# Side-chain replacements in an antibody Fv against a Kitasatospora YCII-related domain-containing protein

Target, a YCII-related domain-containing protein from Kitasatospora: MYLVHMVLVAASTREMPDRLGELISSAARPEDRLEHLSVHLSAPGRLVVGAYLLAERLEEAERRAVALCDRALSTVPELRGWRLVDAGVPLLAPFYEGLL

Starting Fv, with heavy chain (HC) and light chain (LC) each numbered sequentially: VH: EVQLQQSGPELVQPGASVKISCKTSGYTVTNNDIHWVKQSHGKSLEWIGGIDLEDGEASYKQSFKDKATLTVDKSSSTAYMELNSLTSEDSAVYYCATSQFDYWGQGTLVTVSA VL: DILLTQSPAILSVSPGERVSFSCRASQSIRFRLHWFQQRINGSPRLLIEYASLSLSGIPSRFSGSGSGTDFTLTINSVESEDIADYYCQQSARTPLTFGSGTKLEIK

Structure prediction before any mutation:
């Protein structure tokens, strides 16, 4: 299972839409193997979306997350004016603790 | 269950205009963009532009900006493309497709005769 | 504008052979590259999105690979129903662009 963070931006006056996690999840397909999705406003006009996906490789997870986000941006009216500017797997200190 | 039904073939004279329809069903028209694609005989696919079916906002490839006009009728779930000032170079099959290109209309043949 | 160059223009193979279609972008599009099949008199059909993600219902003999500028569609054992034109398309930048296509023929 992989966590992929996606960064969405809009005008700084834009508020985070209500129930955005549910709305983005509604654009998911079975083949995305989406297990969990989190959303938070990191700054005015900046959202971070965390997608947990089952995939065989990190590259596949990243591509599936971007595909999901692109579908949401084109089908979820509440996301009008938002755009995807970054996607990747974050490095988390707890995950590295087992390696250090 | 998602279907895009295009209007039938058009035979038109040079200098005329044509308006092609793309009726959508199986999901809400207000929640998706529709793209238009040209395919000339023996040639590749060329993106013309897209239109947001909710607010009617359109974007165009620069070369089509003065040739094509995209519109929507929300009440009938129908997108339209009007091609003006037709020449023989406009003879092609024209497709509509959903924003992810996972659903396509059947194509509309436009033939510009002499 | 991003140019997609497909090669070869025509592939002629026997049933059961493995074939590969090449698509090259004029600048990096990372993985925003999609593959379509178009049979005679048919509309384009999306096979592979984001370079390697197969659509539901696409035969497992189809696979895609690549990132950056070089992309490959592979059919690991060609069947007669695979006779078609194949196009790549990029979604990294507007205007959206398609490759010139590769025609698959069966000998």
């Amino acid at each position: 299972m992989y966590l992929v963070h996606m960064v969405l931006v809009a005008a700084s006056t834009r508020e985070m839409p209500d129930r955005l996690g549910e709305l983005i999840s509604s654009a998911a397909r079975p083949e995305d193997r989406l297990e969990h999705l989190s959303v938070h406003l990191s700054a005015p006009g900046r959202l971070v979306v965390g997608a947990y996906l089952l995939a065989e490789r990190l590259e596949e997870a990243e591509r599936r997350a971007v595909a999901l986000c692109d579908r949401a941006l084109s089908t979820v009216p509440e996301l009008r004016g938002w755009r995807l500017v970054d996607a990747g797997v974050p490095l988390l200190a707890p995950f590295y603790e087992g390696l250090l | 269950e998602v279907q895009l039904q295009q209007s039938g073939p058009e035979l038109v004279q040079p200098g005329a205009s044509v308006k092609i329809s793309c009726k959508t069903s199986g999901y809400t028209v207000t929640n998706n963009d529709i793209h238009w694609v040209k395919q000339s005989h023996g040639k590749s696919l060329e993106w013309i532009g897209g239109i947001d079916l909710e607010d009617g906002e359109a974007s165009y490839k620069q070369s089509f900006k003065d040739k094509a006009t995209l519109t929507v009728d929300k009440s009938s779930s129908t997108a339209y493309m009007e091609l003006n000032s037709l020449t023989s170079e406009d003879s092609a099959v024209y497709y509509c497709a959903t924003s992810q290109f996972d659903y396509w209309g059947q194509g509309t043949l436009v033939t510009v005769s002499a | 504008d991003i140019l997609l160059t497909q090669s070869p223009a025509i592939l002629s193979v026997s049933p059961g052979e493995r074939v590969s279609f090449s698509c090259r972008a004029s600048q990096s599009i990372r993985f925003r590259l999609h593959w379509f099949q178009q049979r005679i008199n048919g509309s384009p059909r999306l096979l592979i999105e984001y370079a390697s993600l197969s659509l539901s219902g696409i035969p497992s003999r189809f696979s895609g690979s690549g990132s950056g500028t070089d992309f490959t569609l592979t059919i690991n054992s060609v069947e007669s129903e695979d006779i078609a034109d194949y196009y790549c398309q990029q979604s990294a930048r507007t205007p959206l662009t398609f490759g010139s296509g590769t025609k698959l023929e069966i000998k």

All structures and effects on binding described here were predicted by computation, not measured in a laboratory.

## LC Phe31→Trp

LC Phe31, in CDR-L1, rested against the target's helical Glu62, Arg63 and Val66. With tryptophan there, the variant was expected to be a much weaker binder than the starting design. No reliable binding arrangement emerged, perhaps because the larger indole did not fit.

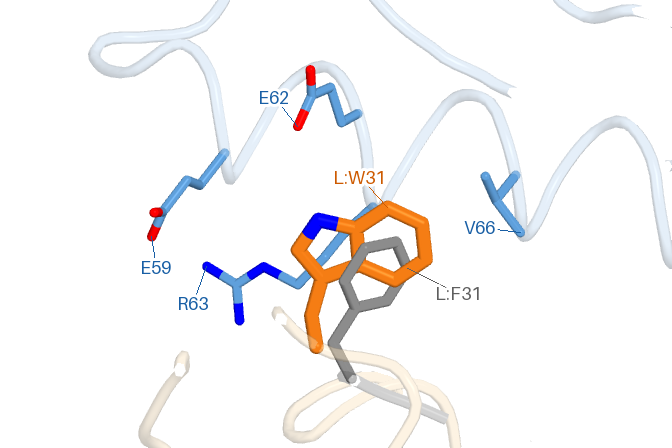
LC Phe31→Trp beside target Glu62, Arg63 and Val66, with the old side chain gray, the new one orange and target residues blue. Throughout, dashed lines are the polar contacts of just the one model drawn; the text follows the consensus of the predictions, so the two can differ.

## HC Asn32→Leu + Asp33→Glu + Gln100→Leu

In CDR-H1, Asn32 grazed target Ser74 and Thr75, and Asp33 grazed Ser74; Gln100 in CDR-H3 lay against target Arg71. The modelled interface improved, making this variant the running best.

HC Leu32 packed against Thr75 and HC Leu100 against Asp70 and Arg71, while HC Glu33 found no lasting partner. Added nonpolar contact plausibly outweighed two lost links, HC Ser99's hydrogen bond to Ser74 and LC Glu49's salt bridge to Arg71, though no replacement was tested alone.

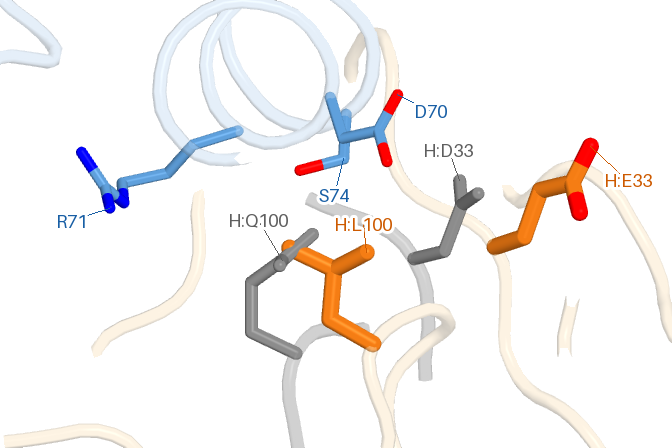
HC Gln100→Leu and Asp33→Glu with target Asp70, Arg71 and Ser74.

## HC Leu100→Phe + LC Phe31→Gln + Ser52→Ile + Leu53→Gln

HC Leu100 covered target Asp70 and Arg71, and LC Phe31 covered Glu62, Arg63 and Val66. In CDR-L2, Ser52 hydrogen-bonded to target Arg63 and Leu53 leaned on Arg63 and Arg64. The modelled interface deteriorated sharply.

The Fv docked elsewhere, with HC Phe100 against target Val7, Arg46 and Val48, the glutamines hydrogen-bonding to target Asp86 and Arg83, and LC Ile52 unengaged. Removing three contacts around Arg63 may have unseated it.

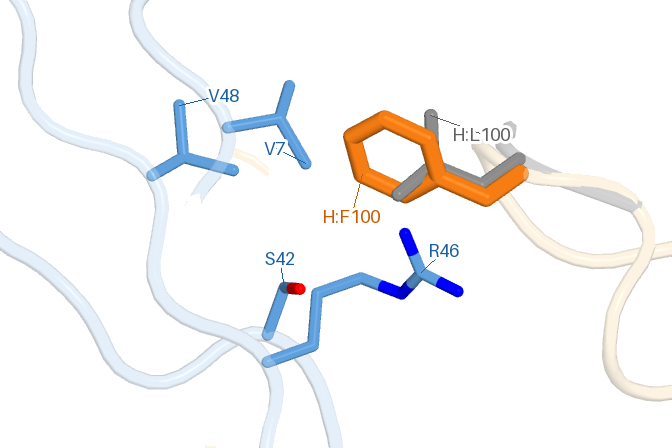
HC Leu100→Phe near target Val7, Arg46 and Val48, with the old binder laid onto the new pose.

## HC Asn31→Ser

HC Asn31 hydrogen-bonded to the backbone of target Val76 and touched Pro77 and Arg80. The serine variant was expected to be a stronger binder and became the running best.

Serine only brushed target Ser74 and Thr75, so its own contacts did not explain the gain. The loop may have settled more favorably, since HC Leu32 now reached Ser74 and Pro77 as well as Thr75 and shared a backbone hydrogen bond with Ser74.

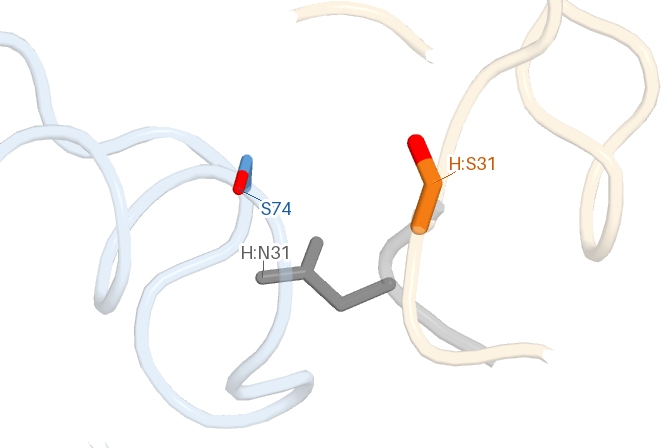
HC Asn31→Ser near target Ser74, with the old binder laid onto the new pose.

## HC Leu32→Phe + Leu100→Thr + LC Arg32→Pro + Tyr50→Glu

Both HC leucines touched target Ser74. LC Arg32 formed a salt bridge with target Asp70, while LC Tyr50 hydrogen-bonded to that aspartate and lay across Val66 and Ala67. A far weaker binder was predicted.

No dependable pose was found. Asp70 had lost both polar partners and was offered a like-charged glutamate, a likely contributor.

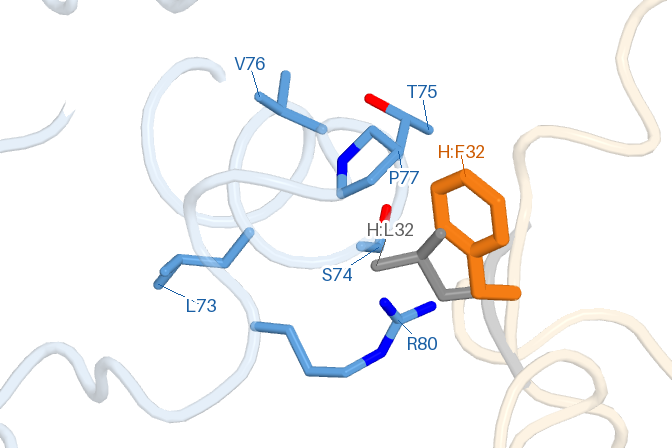
HC Leu32→Phe near target Ser74, Thr75 and Pro77, with the variant laid onto the earlier design's pose.

## HC Leu100→Arg + LC Phe31→Tyr + Arg32→Ile

HC Leu100 spanned target Asp70, Arg71 and Ser74, LC Phe31 sat on the Glu62–Val66 stretch, and LC Arg32 paired with Asp70. Here the modelled interface deteriorated greatly.

The pose shifted. LC Tyr31 kept the ring's contacts, but LC Ile32 lost the salt bridge, and HC Arg100, although hydrogen-bonded to Ser74, approached the like charge of target Arg29. Both charge changes probably hurt.

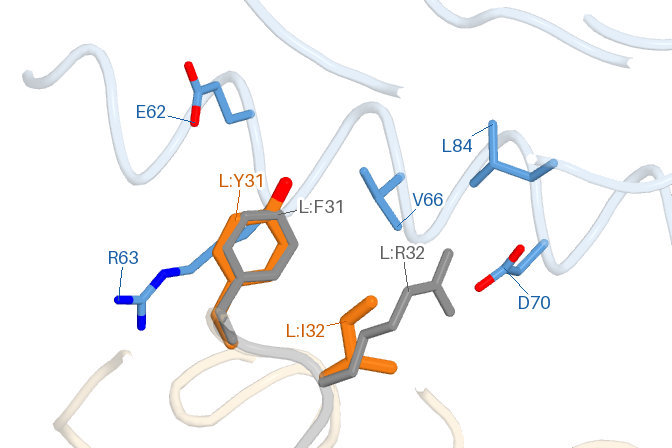
LC Phe31→Tyr and Arg32→Ile with target Glu62, Arg63, Val66 and Asp70.

## LC Arg30→Lys + Leu55→Ala + Ala92→Ile + Arg93→Gln

LC Arg30 skimmed target Glu62 and Ala87, and LC Leu55 skimmed target Arg29; the two CDR-L3 residues had no steady partners. The modelled interface improved, and all four replacements passed into the running best.

None of the new side chains touched the target consistently, leaving the gain unexplained by contacts.

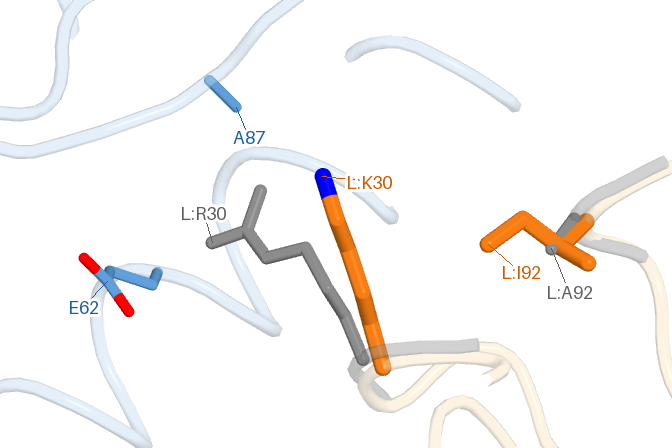
LC Arg30→Lys and Ala92→Ile with target Glu62 and Ala87.

## HC Ser99→Thr + Leu100→Tyr + LC Glu49→Gln

HC Ser99 lay at the edge of target Ser74, HC Leu100 covered Asp70, Arg71 and Ser74, and the framework residue LC Glu49 paired with target Arg29. This variant was expected to be a much weaker binder.

HC Thr99 packed against Ser74, and HC Tyr100 added hydrogen bonds to the backbone of Asp70 and Arg71. Neutral LC Gln49, however, let go of Arg29. That loss, or the tyrosine's bulk, may have outweighed the additions.

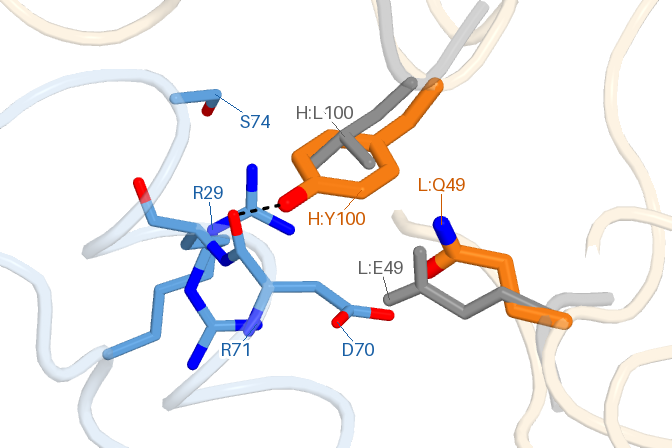
HC Leu100→Tyr and LC Glu49→Gln with target Arg29, Asp70, Arg71 and Ser74.

## HC Asp55→Val

HC Asp55, in CDR-H2, made only glancing contact with target Arg80. The modelled interface was essentially unchanged in quality, and the running best stood.

Valine packed against Arg80. The aspartate's charge was probably dispensable because HC Asp52 already paired with that arginine.

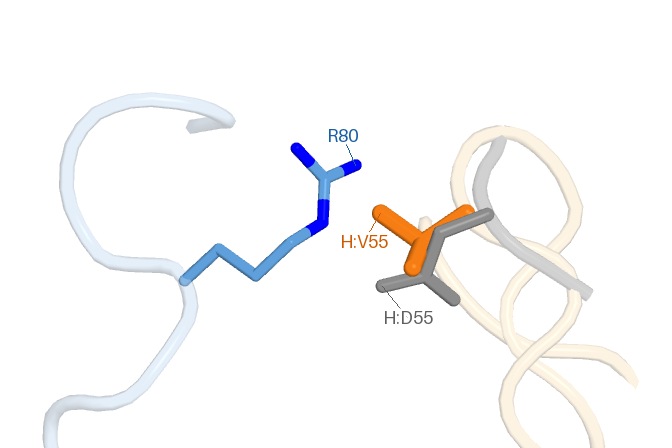
HC Asp55→Val beside target Arg80.

## LC Phe31→Val + Arg32→Tyr + Glu49→Asp

LC Phe31 rested on target Arg63 and Val66, while LC Arg32 and Glu49 bridged to target Asp70 and Arg29, respectively. The modelled interface deteriorated severely.

The pose moved, and none of the new residues held a contact. Aspartate preserved the charge but may have been too short, although the simultaneous losses prevented a separate judgment.

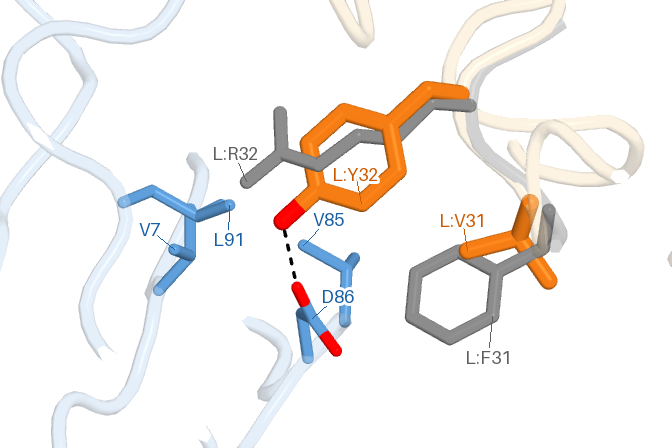
LC Arg32→Tyr and Phe31→Val with target Val7, Val85, Asp86 and Leu91, the old binder laid onto the new pose.

## HC Ser31→Gly + Leu32→Met + Asp52→Trp

HC Ser31 brushed target Ser74 and Thr75, Leu32 fitted against those residues and Pro77, and Asp52 formed a salt bridge with target Arg80. The variant was expected to be a weaker binder.

Glycine and methionine made only marginal contacts, and tryptophan lay against Ser74 and Arg80. HC Asp55 and Glu57 took over the pairing with Arg80, so lost packing, including that of HC Glu54 on Arg80 and HC Leu100 on Ser74, seemed the likelier cause.

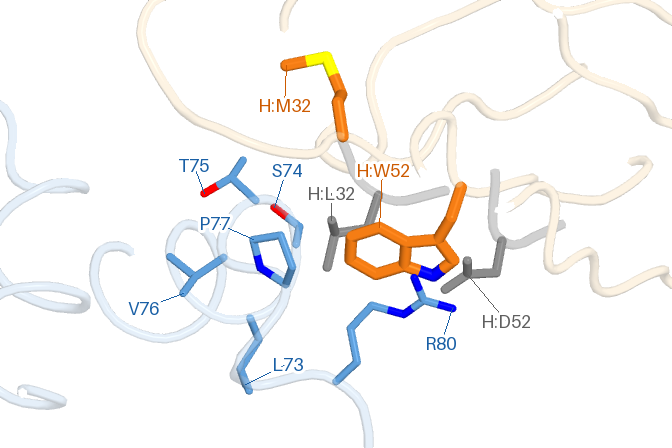
HC Leu32→Met and Asp52→Trp with target Ser74, Thr75, Pro77 and Arg80.

## HC Ser31→Tyr

HC Ser31 had only its light touch on target Ser74 and Thr75. With tyrosine, predicted binding stayed about level, and serine was retained.

The ring packed against both residues, and HC Ser99 regained its hydrogen bond to Ser74. Small size thus did not appear essential at this position.

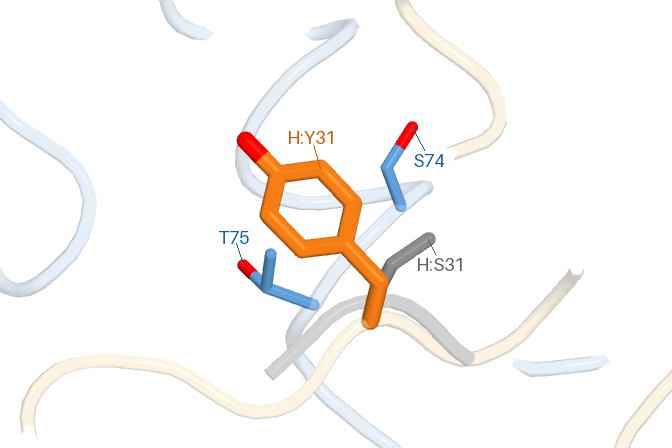
HC Ser31→Tyr with target Ser74 and Thr75.

## HC Val29→Ser + Ser31→Val + Leu32→Pro + Leu100→Arg

HC Val29 lay on target Thr75, which Ser31 brushed, and the two leucines flanked target Ser74. The modelled interface deteriorated.

HC Ser29 hydrogen-bonded to the backbone of Thr75, and HC Val31 made no steady contact. Proline, lacking an amide hydrogen, kept only packing on Ser74. HC Arg100 hydrogen-bonded to Ser74, and HC Asp55 paired with target Arg80, but HC Asp102 lost its salt bridge to target Arg29. That break and the poorer CDR-H1 packing were plausible causes.

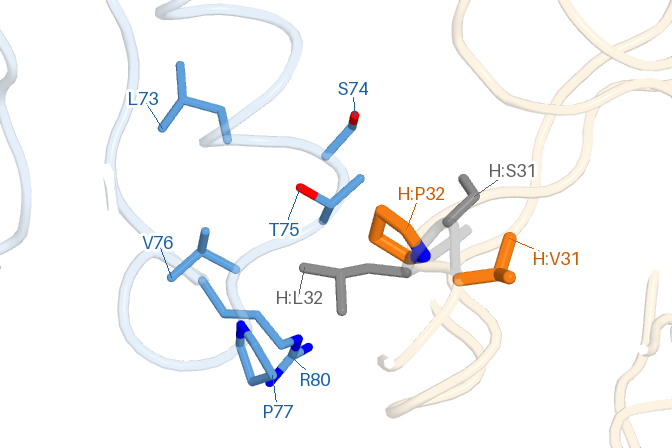
HC Leu32→Pro and Ser31→Val with target Ser74, Thr75 and Pro77.

## HC Leu32→Thr + Asp52→Asn + LC Arg32→Lys

HC Leu32 contacted target Ser74, Thr75 and Pro77; HC Asp52 and LC Arg32 paired with target Arg80 and Asp70, respectively. A weaker binder was expected.

Lysine preserved its salt bridge. Asparagine merely packed on Arg80, which traded contact with HC Glu54 for bridges to HC Asp55 and Glu57. Threonine hydrogen-bonded to the Ser74 backbone but missed Thr75 and Pro77, again suggesting that leucine's packing mattered.

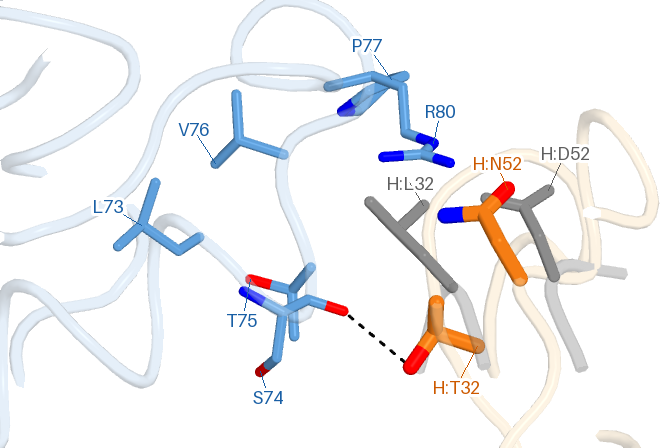
HC Leu32→Thr and Asp52→Asn with target Ser74, Thr75, Pro77 and Arg80.

## HC Asp55→Gln + Leu100→Ile + Asp102→Ser + LC Arg32→Thr

HC Asp55 grazed target Arg80, and HC Leu100 covered Asp70, Arg71 and Ser74. HC Asp102 and LC Arg32 bridged to target Arg29 and Asp70, respectively. The modelled interface deteriorated by a wide margin.

Glutamine packed on Arg80, but the other three positions disengaged. Losing two salt bridges along with the leucine's packing probably accounted for the decline.

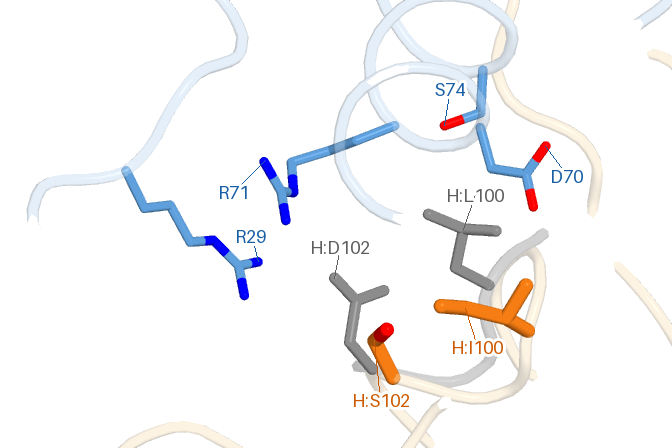
HC Leu100→Ile and Asp102→Ser with target Arg29, Asp70, Arg71 and Ser74.

## What the predictions favor

The best design carried HC Asn31→Ser + Asn32→Leu + Asp33→Glu + Gln100→Leu and LC Arg30→Lys + Leu55→Ala + Ala92→Ile + Arg93→Gln. It was expected to be a much stronger binder than the starting Fv, with a confidently modelled interface.

Final sequence: VH: EVQLQQSGPELVQPGASVKISCKTSGYTVTSLEIHWVKQSHGKSLEWIGGIDLEDGEASYKQSFKDKATLTVDKSSSTAYMELNSLTSEDSAVYYCATSLFDYWGQGTLVTVSA VL: DILLTQSPAILSVSPGERVSFSCRASQSIKFRLHWFQQRINGSPRLLIEYASLSASGIPSRFSGSGSGTDFTLTINSVESEDIADYYCQQSIQTPLTFGSGTKLEIK

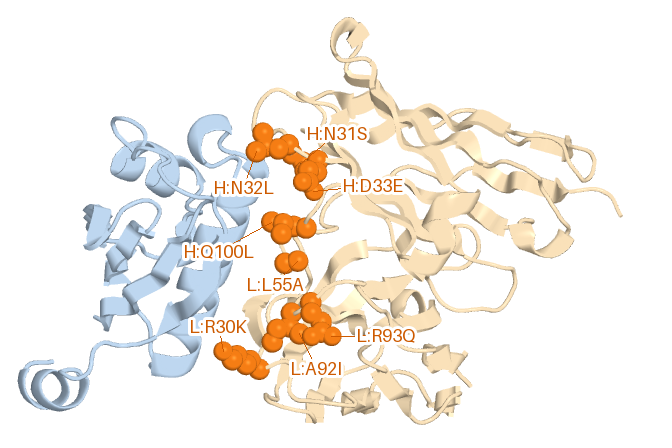
The final complex, with the target pale blue, the binder pale orange and side chains that differ from the start as orange spheres.

The predictions favored nonpolar packing along the target's helical surface: leucine at HC 32 against Ser74, Thr75 and Pro77, leucine at HC 100 against Asp70, Arg71 and Ser74, and phenylalanine at LC 31 against Arg63 and Val66. LC Tyr50, Ser52 and Leu53 completed the cover from Arg63 to Asp70.

They also favored complementary charges: a basic residue at LC 32 for target Asp70, acids at LC 49 and HC 102 for target Arg29, and an acid in CDR-H2 for target Arg80. HC 31 tolerated serine or tyrosine, and HC 55 aspartate or valine.

Tryptophan at LC 31 was disfavored on its own. Arginine at HC 100, substitutes for either HC leucine and loss of the bridges to Asp70 or Arg29 also appeared best avoided, although that evidence came from combined replacements.